The target is coenzyme PQQ synthesis protein D (PqqD) from Sphingomonadaceae, possibly a single domain of it. Its binding site comprises an exposed strand, a helix bearing acidic and hydrophobic side chains, and nearby loops.

The target sequence is: MTLIESSVMDLATTICRNPEIMFTELGDKTMTMNIETGNYHELNSIGSAIWREIEQPVQIDLLRDRLCNRYDVSPEQCLSEMSDFLTELSALQMVVVGKEPTGN

The binder is an antibody Fv, which starts as: VH: EVQLVESGAEVVKPGASVKMSCKASGYTFTSYSMHWIKQTPGQGLEWIGAIGKRVSFISYTQKFKVKATLTSDKSSSTAYMQLSSLTSEDSAVYFCARTPLTYSFAFDYWGQGTSVTVSS VL: DIVMTQSPASLTVSLGQRATISCRASKSNEDEGIDSFHWYQQRPGQPPKLLIYLISKLESGVPARFNGSGSGTDFTLNIHPVEEEDAATYYCQHFLNDLITFGSGTKLEIK

Modelled complex:
Amino acid sequence: MTLIESSVMDLATTICRNPEIMFTELGDKTMTMNIETGNYHELNSIGSAIWREIEQPVQIDLLRDRLCNRYDVSPEQCLSEMSDFLTELSALQMVVVGKEPTGN
Amino acid sequence: EVQLVESGAEVVKPGASVKMSCKASGYTFTSYSMHWIKQTPGQGLEWIGAIGKRVSFISYTQKFKVKATLTSDKSSSTAYMQLSSLTSEDSAVYFCARTPLTYSFAFDYWGQGTSVTVSS
Amino acid sequence: DIVMTQSPASLTVSLGQRATISCRASKSNEDEGIDSFHWYQQRPGQPPKLLIYLISKLESGVPARFNGSGSGTDFTLNIHPVEEEDAATYYCQHFLNDLITFGSGTKLEIK
């Protein structure tokens, strides 16, 4: 099996936490638990910062801009690495991926 | 060529700890997640946990959360697993395995396995 | 929790014949989750080797005589024609909603 594709998310995609995930902050890290599976996930300092930013629904382009300004990285690199991380969290059922509400 | 080389067999006494390693080569270490899997005759293959891409998160199943500690060293492209408070139930072969992750969670490369024997 | 029921536990097949191995998941994929199903071959003293990923896709270097199929909760690995080097234990693996689960294994022997 070759390397699976880069997981760049659409800029209009909306991301927020799965409300069923329990978490606590330990310094600059975050510990989460999925009550349904019993699995634990420990986020590093950057992952914790992203976790704090997605408490409320946020579009990928806005999230990228916030992180780029905070960490002094190119928008392209930021989007790529952020998309990889959020795709991993989605597979772990830690986030909810949706579209911007427009009355739909 | 992708290769995962694990540390050698361990024979230890109950209550001890062991730390095993998985050295990766042939690819960019931080671009893949690294997983650990336990194999025993009675319970087959069991997923223990993982270190995500770029070491952004570390995951554990409930069964192994207290038992296992996962770390890695980017500079040596090596993942580690420490097992603590060993009992005979921890006697098994432990594999490291990688996945490109995303939607597949298929383990395309595996280490050769580290045998741990806990004897009284 | 997902239970993977793999059958048979062991299978003896004549050279050149067909081997059929089944796995059943206790829960199927839903629209909100990621559902992935894979097959591994493990020869004695070796680690598992990925054969088939995402139900039916052959991993690089795997002979075309291996075929994966299935949907919902029922999945099948077929080997036809079986060859001597196919003597091994085969495991299915499911991933759904943060859960990675392996089948109990099927030992294939060639007579």
């Amino acid at each position: 099996m070759t390397l699976i594709e880069s997981s760049v998310m659409d800029l209009a995609t909306t991301i927020c936490r799965n409300p069923e995930i329990m978490f606590t902050e330990l310094g600059d890290k975050t510990m989460t638990m999925n009550i349904e599976t019993g699995n634990y996930h420990e986020l590093n300092s950057i992952g914790s910062a992203i976790w704090r930013e997605i408490e409320q629904p946020v579009q990928i382009d806005l999230l990228r801009d916030r992180l780029c300004n905070r960490y002094d990285v190119s928008p392209e690199q930021c989007l790529s690495e952020m998309s990889d991380f959020l795709t991993e969290l989605s597979a772990l059922q830690m986030v909810v991926v949706g579209k911007e509400p427009t009355g739909n | 060529e992708v290769q995962l080389v694990e540390s050698g067999a361990e024979v230890v006494k109950p209550g001890a700890s062991v730390k095993m390693s998985c050295k990766a080569s042939g690819y960019t270490f931080t671009s893949y997640s690294m997983h650990w899997i336990k194999q025993t005759p009675g319970q087959g293959l069991e997923w223990i946990g993982a270190i995500g891409k770029r070491v952004s998160f570390i995951s554990y199943t409930q069964k192994f959360k207290v038992k296992a500690t996962l770390t890695s060293d980017k500079s040596s492209s090596t993942a580690y697993m420490q097992l603590s408070s060993l009992t005979s139930e921890d006697s098994a072969v432990y594999f490291c395995a990688r996945t490109p992750l995303t939607y597949s969670f298929a383990f395309d490369y595996w280490g050769q396995g580290t045998s741990v024997t806990v004897s009284s | 929790d997902i239970v993977m029921t793999q059958s048979p536990a062991s299978l003896t097949v004549s050279l050149g014949q067909r081997a059929t191995i089944s796995c059943r998941a206790s829960k199927s994929n839903e629209d909100e989750g990621i559902d992935s199903f894979h097959w591994y071959q493990q020869r004695p003293g070796q680690p598992p080797k990925l054969l088939i990923y995402l139900i039916s896709k052959l991993e690089s270097g795997v002979p075309a005589r291996f075929n994966g199929s299935g949907s919902g909760t029922d999945f099948t690995l077929n080997i036809h024609p079986v060859e001597e080097e196919d003597a091994a234990t085969y495991y299915c693996q499911h991933f759904l909603n943060d859960l990675i689960t392996f089948g109990s294994g099927t030992k294939l022997e060639i007579k």

All structures are computed, and the effect of each replacement is inferred from prediction rather than measured. Numbering is sequential along each chain; residues without a heavy-chain or light-chain label belong to the target.

The first round changes heavy-chain lysine 53 to glutamine and serine 56 to aspartate. The lysine lies against Asp84 and Glu88, while the serine pairs its backbone with Asn44 and touches Phe85. If these replacements are made, the binder is predicted to bind far worse. No reliable pose emerges. Removing a positive charge and adding a negative one plausibly disfavors the acidic helix.

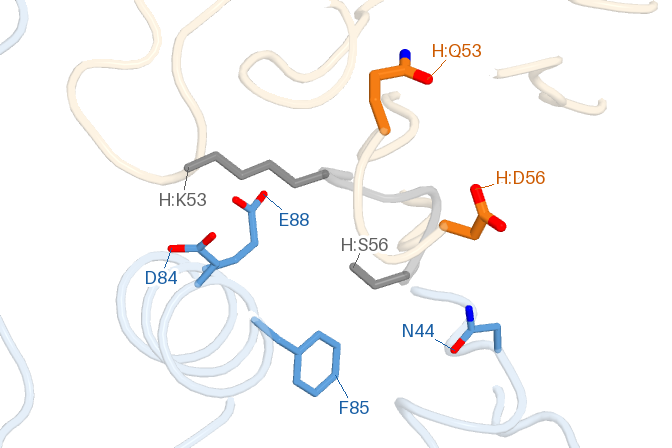
Heavy-chain serine 56 to aspartate and lysine 53 to glutamine near Asn44, Asp84, Phe85 and Glu88, with old side chains gray, new ones orange and target residues blue. Throughout, dashed lines are the polar contacts of just the one model drawn; only those that persist from model to model count as bonds in the text.

The second round changes heavy-chain serine 56 to alanine and serine 59, which hydrogen-bonds to His41, to asparagine. Carrying both, the binder is expected to be much weaker than the working design, still the starting sequence. The pose is again uncertain. Either small hydroxyl side chain may matter.

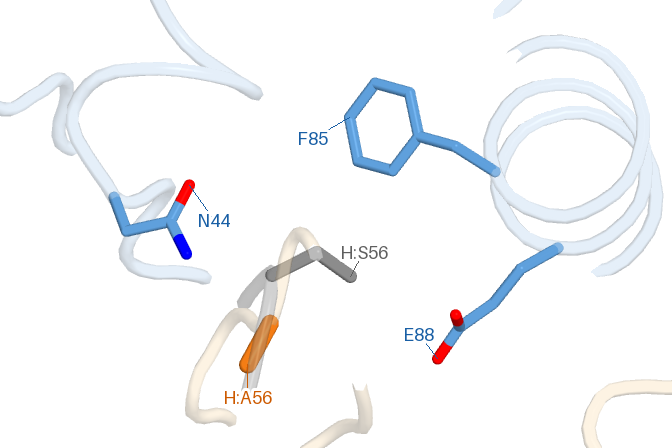
Heavy-chain serine 56 to alanine, with Asn44, Phe85 and Glu88.

The third round changes heavy-chain serine 59, the partner of His41, to tyrosine, and light-chain tyrosine 53, which rests on Met1, to glutamate. The pair is predicted to reduce affinity sharply, and no dependable complex is modelled. Heavy-chain position 59 may lack room for either asparagine or tyrosine, although neither is tested alone.

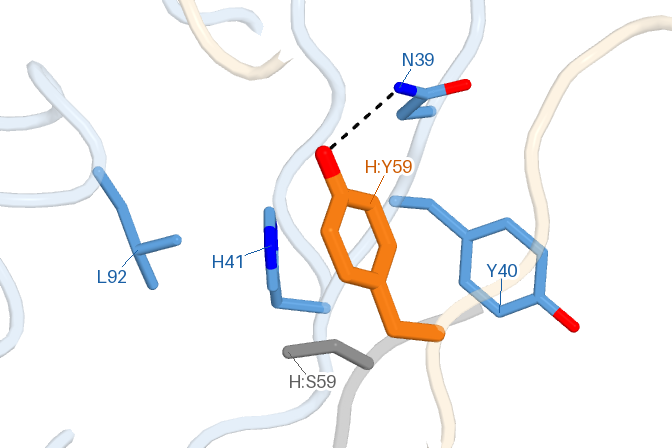
Heavy-chain serine 59 to tyrosine, with Asn39, Tyr40, His41 and Leu92.

The fourth round changes light-chain isoleucine 34, which has no steady target contact in CDR-L1, to lysine. This replacement pushes predicted binding upward and enters the working design. The lysine makes no steady contact either, but light-chain Asp98 now lies against Asn34 and His41, while several contacts with Met1 disappear. The benefit seems indirect, perhaps reflecting positive charge near an acidic target.

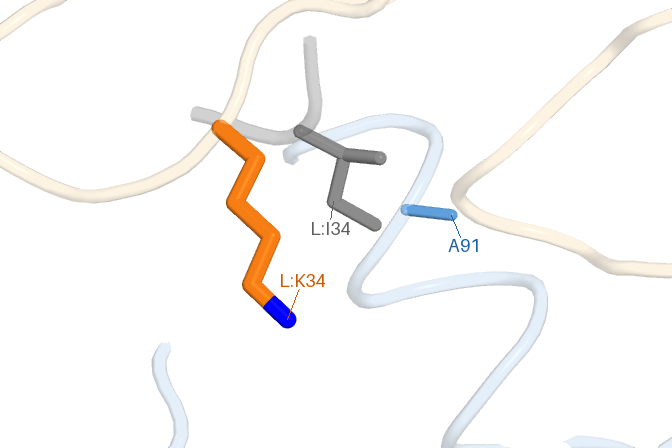
Light-chain isoleucine 34 to lysine, with Ala91.

The fifth round changes heavy-chain phenylalanine 57 to isoleucine and light-chain aspartate 31 to tyrosine. The phenylalanine sits among Leu43, Phe85, Glu88 and Leu92; the aspartate has no lasting contact. With both replacements in place, the target is predicted to be engaged better, and both are kept. The isoleucine retains those neighbors and adds Leu89, while the tyrosine stays clear of the target. Heavy-chain Ser56 gains a hydrogen bond to Glu88, and light-chain Asn97 one to Asn34. A branched side chain may fit better between strand and helix, though losing the light-chain negative charge could also contribute.

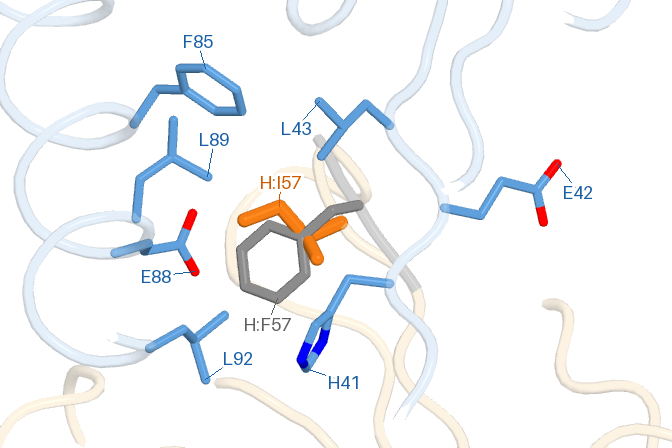
Heavy-chain phenylalanine 57 to isoleucine, with Leu43, Phe85, Glu88, Leu89 and Leu92.

The sixth round changes light-chain asparagine 97, which bonds to Asn34 and touches Thr37, to aspartate. If this replacement is made, the binder is expected to bind far worse. The aspartate bonds to Gln93 instead, and light-chain Asp98 loses its hydrogen bond to Asn34 and its packing against Asn34 and Thr37. A negative charge at this particular spot may pull the loop out of position.

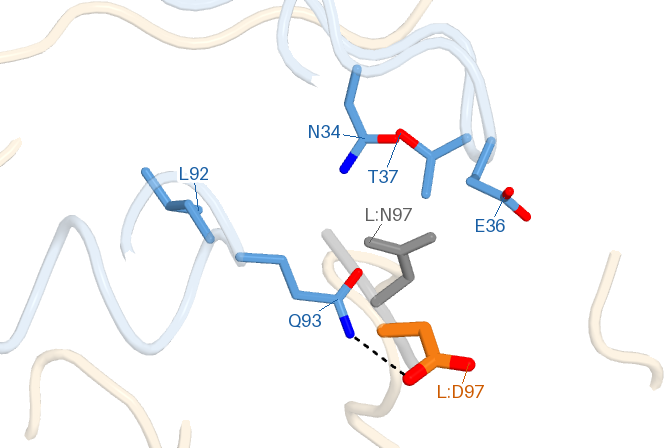
Light-chain asparagine 97 to aspartate, with Asn34, Thr37 and Gln93.

The seventh round changes heavy-chain isoleucine 58, whose backbone pairs with Glu42, to lysine, and heavy-chain leucine 101, which touches Glu5 and Ser6, to isoleucine. Carrying these, the binder is predicted to be weaker than the working design. The backbone pairing survives, but the new isoleucine finds no steady partner. Heavy-chain Ser59 also loses its packing on His41, and light-chain Asn97 its hold on Asn34 and Thr37. This scattered loosening may explain the decline.

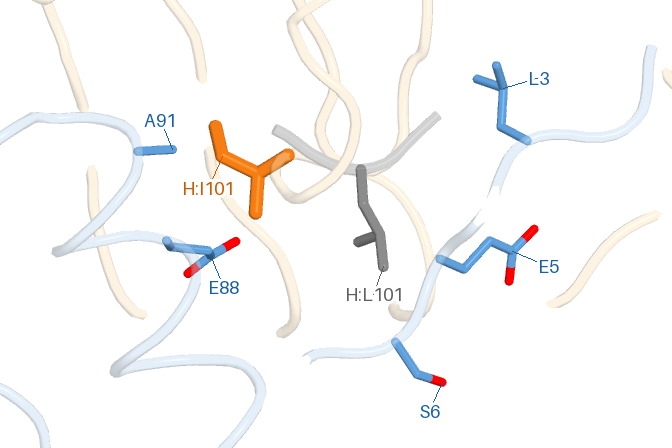
Heavy-chain leucine 101 to isoleucine, with Leu3, Glu5 and Ser6.

The eighth round changes heavy-chain serine 56 to aspartate and isoleucine 58 to alanine. Their backbones pair with Asn44 and Glu42 respectively, and the serine also meets Phe85 and Glu88. In the modelled complex, the combination is strongly affinity-reducing, leaving no trustworthy pose. Aspartate would face the like charge of Glu88, and alanine favors a strand less than isoleucine does, so either could contribute.

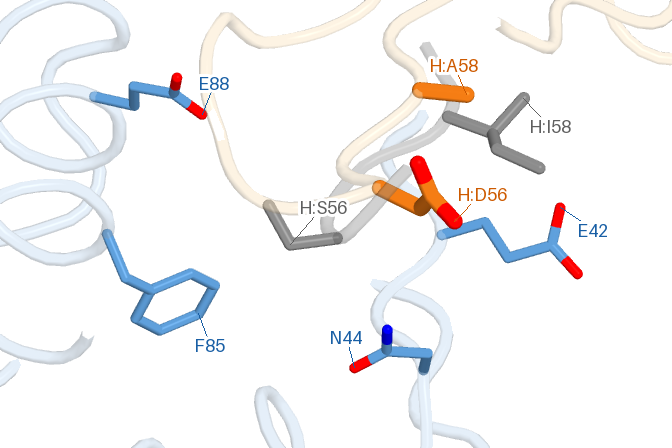
Heavy-chain serine 56 to aspartate and isoleucine 58 to alanine, with Glu42, Asn44, Phe85 and Glu88.

The ninth round changes heavy-chain isoleucine 57, lodged between strand and helix, to threonine, and returns the noncontacting light-chain lysine 34 to isoleucine. Together they push predicted binding steeply downward. Threonine touches Leu43 and bonds to Glu88, but gives up Phe85, Leu89 and Leu92. This hollow probably prefers a larger nonpolar group, although the round also undoes an earlier gain.

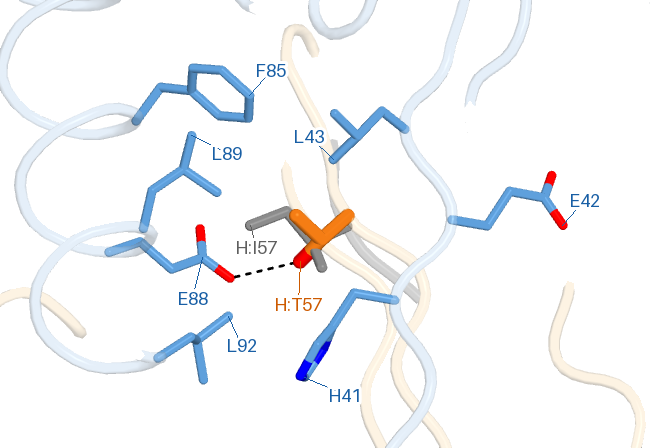
Heavy-chain isoleucine 57 to threonine, with Leu43, Phe85, Glu88, Leu89 and Leu92.

The tenth round changes light-chain asparagine 97 to glycine and leucine 99 to aspartate. Both old residues touch Thr37, and the asparagine bonds to Asn34. With these replacements in place, the target is expected to be engaged better, and they join the working design. The glycine only grazes Ala91 and Gln93, while the aspartate stays against Thr37. The contacts do not explain the gain, but the asparagine's hydrogen bond appears dispensable, so charge is the likelier problem in the sixth round.

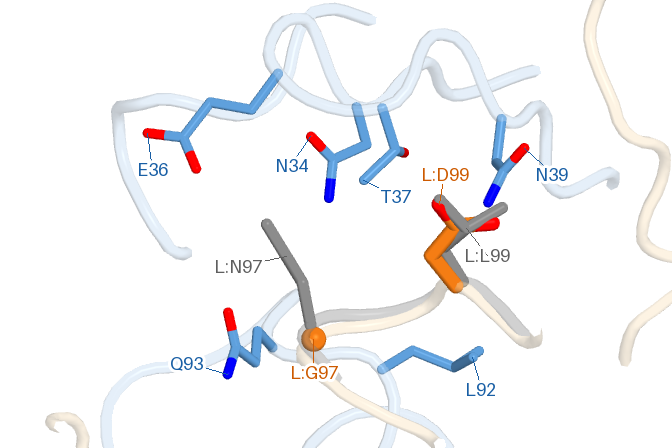
Light-chain asparagine 97 to glycine and leucine 99 to aspartate, with Asn34, Thr37, Asn39 and Gln93.

The eleventh round changes heavy-chain proline 100, which rests on Leu3, to serine, and light-chain serine 60, which brushes Met1, to leucine. If both are made, the binder is predicted to bind about equally well, so neither is kept. The pose shifts, neither new residue holds the target, and other contacts with Met1 and Leu3 lapse. The target's amino terminus seems to contribute little.

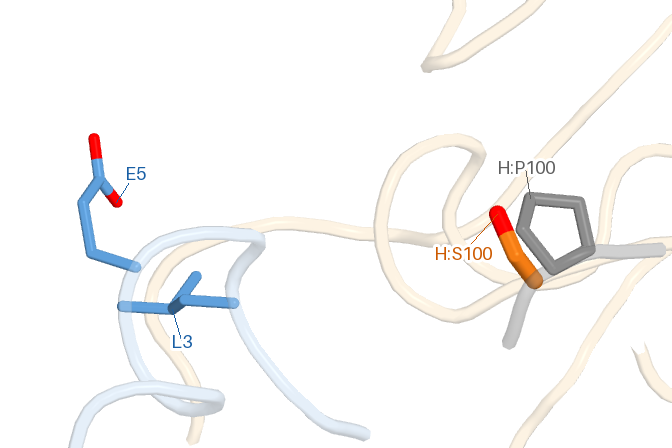
Heavy-chain proline 100 to serine, with Leu3 and Glu5.

The twelfth round changes heavy-chain valine 55, in only glancing contact with Asn44, to threonine. Carrying it, the binder is expected to be about as strong as the working design, which stands. The similarly shaped threonine is just as peripheral, and contacts with Met1 and Leu3 again vanish without evident cost.

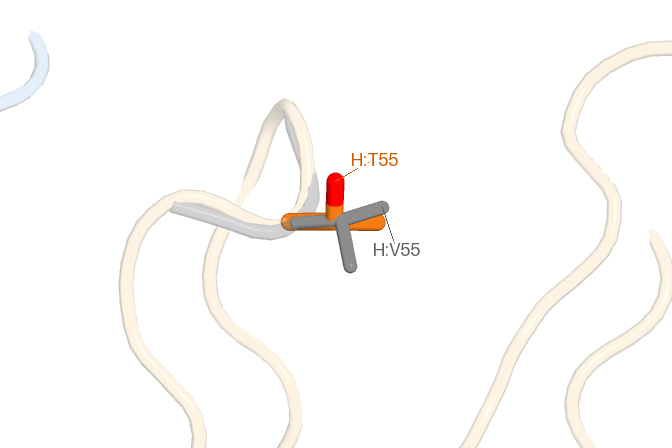
Heavy-chain valine 55 to threonine, with no target residue close enough to draw.

The thirteenth round changes heavy-chain tyrosine 103 to phenylalanine and light-chain aspartate 98 to leucine. The tyrosine lies against His41 and Leu92; the aspartate hydrogen-bonds to Asn34, Thr37, Asn39 and His41. The pair is predicted to reduce affinity greatly. The phenylalanine moves to Ile4. The leucine keeps a backbone bond to Asn39 and touches Thr37, Leu92 and Gln93, but cannot sustain the polar network, a likely source of the loss.

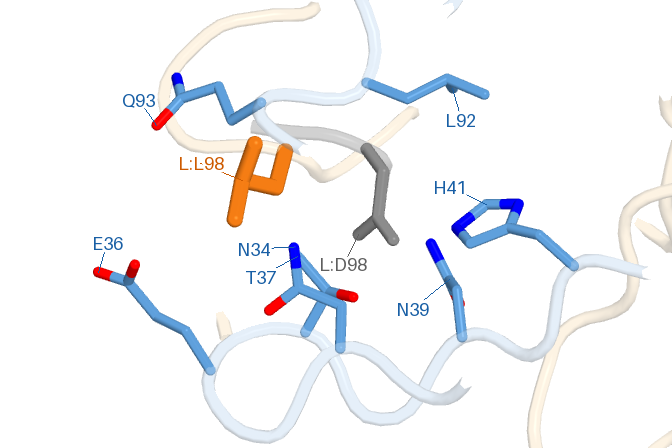
Light-chain aspartate 98 to leucine, with Asn34, Thr37, Asn39, His41 and Leu92.

The fourteenth round changes heavy-chain leucine 101, which skims Ile4 and Ser6, to glycine, and light-chain aspartate 98, the center of that network, to asparagine. These replacements push predicted binding far downward. The glycine just reaches Glu88. The asparagine still bonds to Thr37, Asn39 and His41 and adds the Leu92 backbone, but loses Asn34. Both substitutes at light-chain position 98 lack a negative charge, suggesting that the carboxylate matters, though each comes with a heavy-chain replacement.

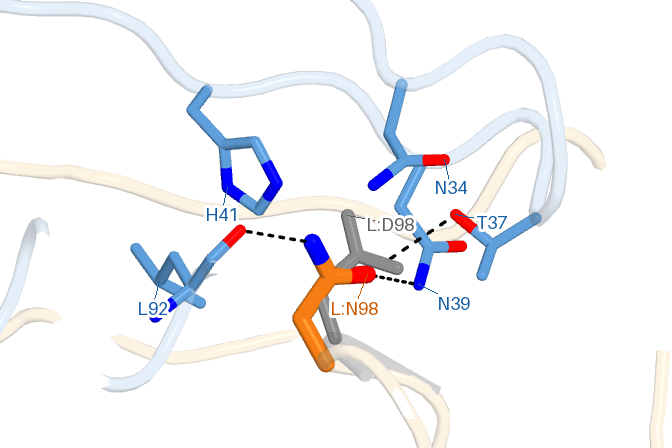
Light-chain aspartate 98 to asparagine, with Asn34, Thr37, Asn39, His41 and Leu92.

The fifteenth round changes heavy-chain phenylalanine 105, which lies on Leu3 and Ile4, to arginine, and light-chain glutamate 30, which has no steady contact, to lysine. With these in place, the target is predicted to be engaged better, and both are kept. The arginine forms a salt bridge with Glu88 and the lysine with Glu20. Heavy-chain Thr102 and Tyr103 settle against Thr87, with the tyrosine bonding to Ser90, while heavy-chain Lys53 releases Asp84 and Glu88. Complementary charge is the likely benefit, though the separate contributions are unknown.

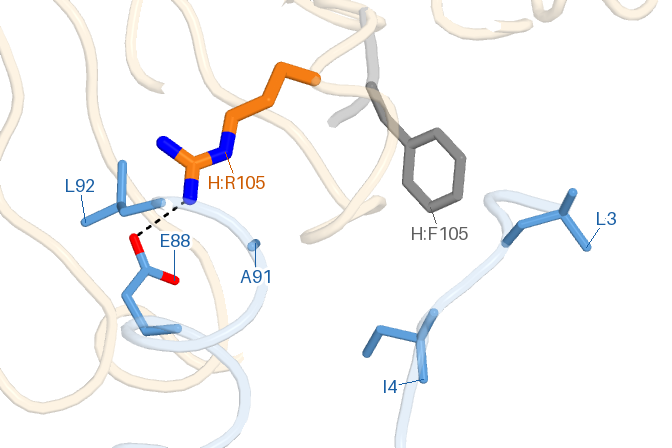
Heavy-chain phenylalanine 105 to arginine, with Leu3, Ile4 and Glu88.

This working design is the best overall, with a confidently modelled interface and far better predicted binding than the start. It carries heavy-chain Ile57 and Arg105 and light-chain Lys30, Tyr31, Lys34, Gly97 and Asp99.

Its sequence is: VH: EVQLVESGAEVVKPGASVKMSCKASGYTFTSYSMHWIKQTPGQGLEWIGAIGKRVSIISYTQKFKVKATLTSDKSSSTAYMQLSSLTSEDSAVYFCARTPLTYSRAFDYWGQGTSVTVSS VL: DIVMTQSPASLTVSLGQRATISCRASKSNKYEGKDSFHWYQQRPGQPPKLLIYLISKLESGVPARFNGSGSGTDFTLNIHPVEEEDAATYYCQHFLGDDITFGSGTKLEIK

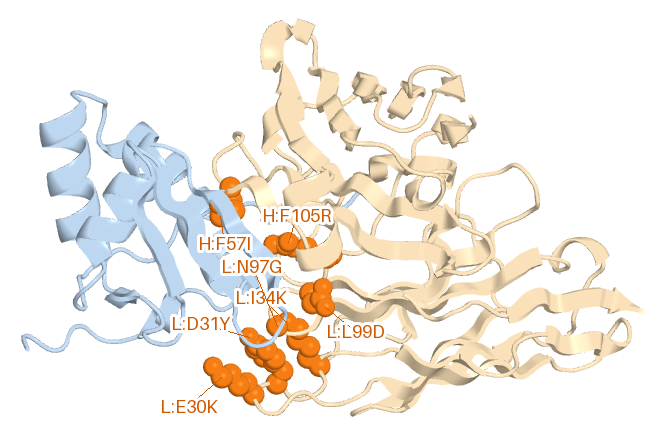
The whole final complex, with the target pale blue, the binder pale orange and side chains that differ from the start as orange spheres.

The predictions favor a binder that pairs its backbone with Tyr40, Glu42 and Asn44 through heavy-chain positions 60, 58 and 56. They favor serines at heavy-chain 56 and 59, with a nonpolar isoleucine at 57 filling the hollow lined by Leu43, Phe85, Leu89 and Leu92. Light-chain 98 is best left as aspartate among Asn34, Thr37, Asn39 and His41, flanked by glycine at 97 and aspartate at 99.

Around this core, the favored design offers positive charge: heavy-chain Arg54 toward Glu81 and Asp84, heavy-chain Arg105 toward Glu88, light-chain Lys30 toward Glu20, and light-chain Lys34 without direct contact. Contacts with Met1 and Leu3 appear negotiable. The predictions argue against aspartate at light-chain 97 and, from paired replacements only, against aspartate at heavy-chain 56, a small polar residue at heavy-chain 57, added bulk at heavy-chain 59 and a neutral side chain at light-chain 98.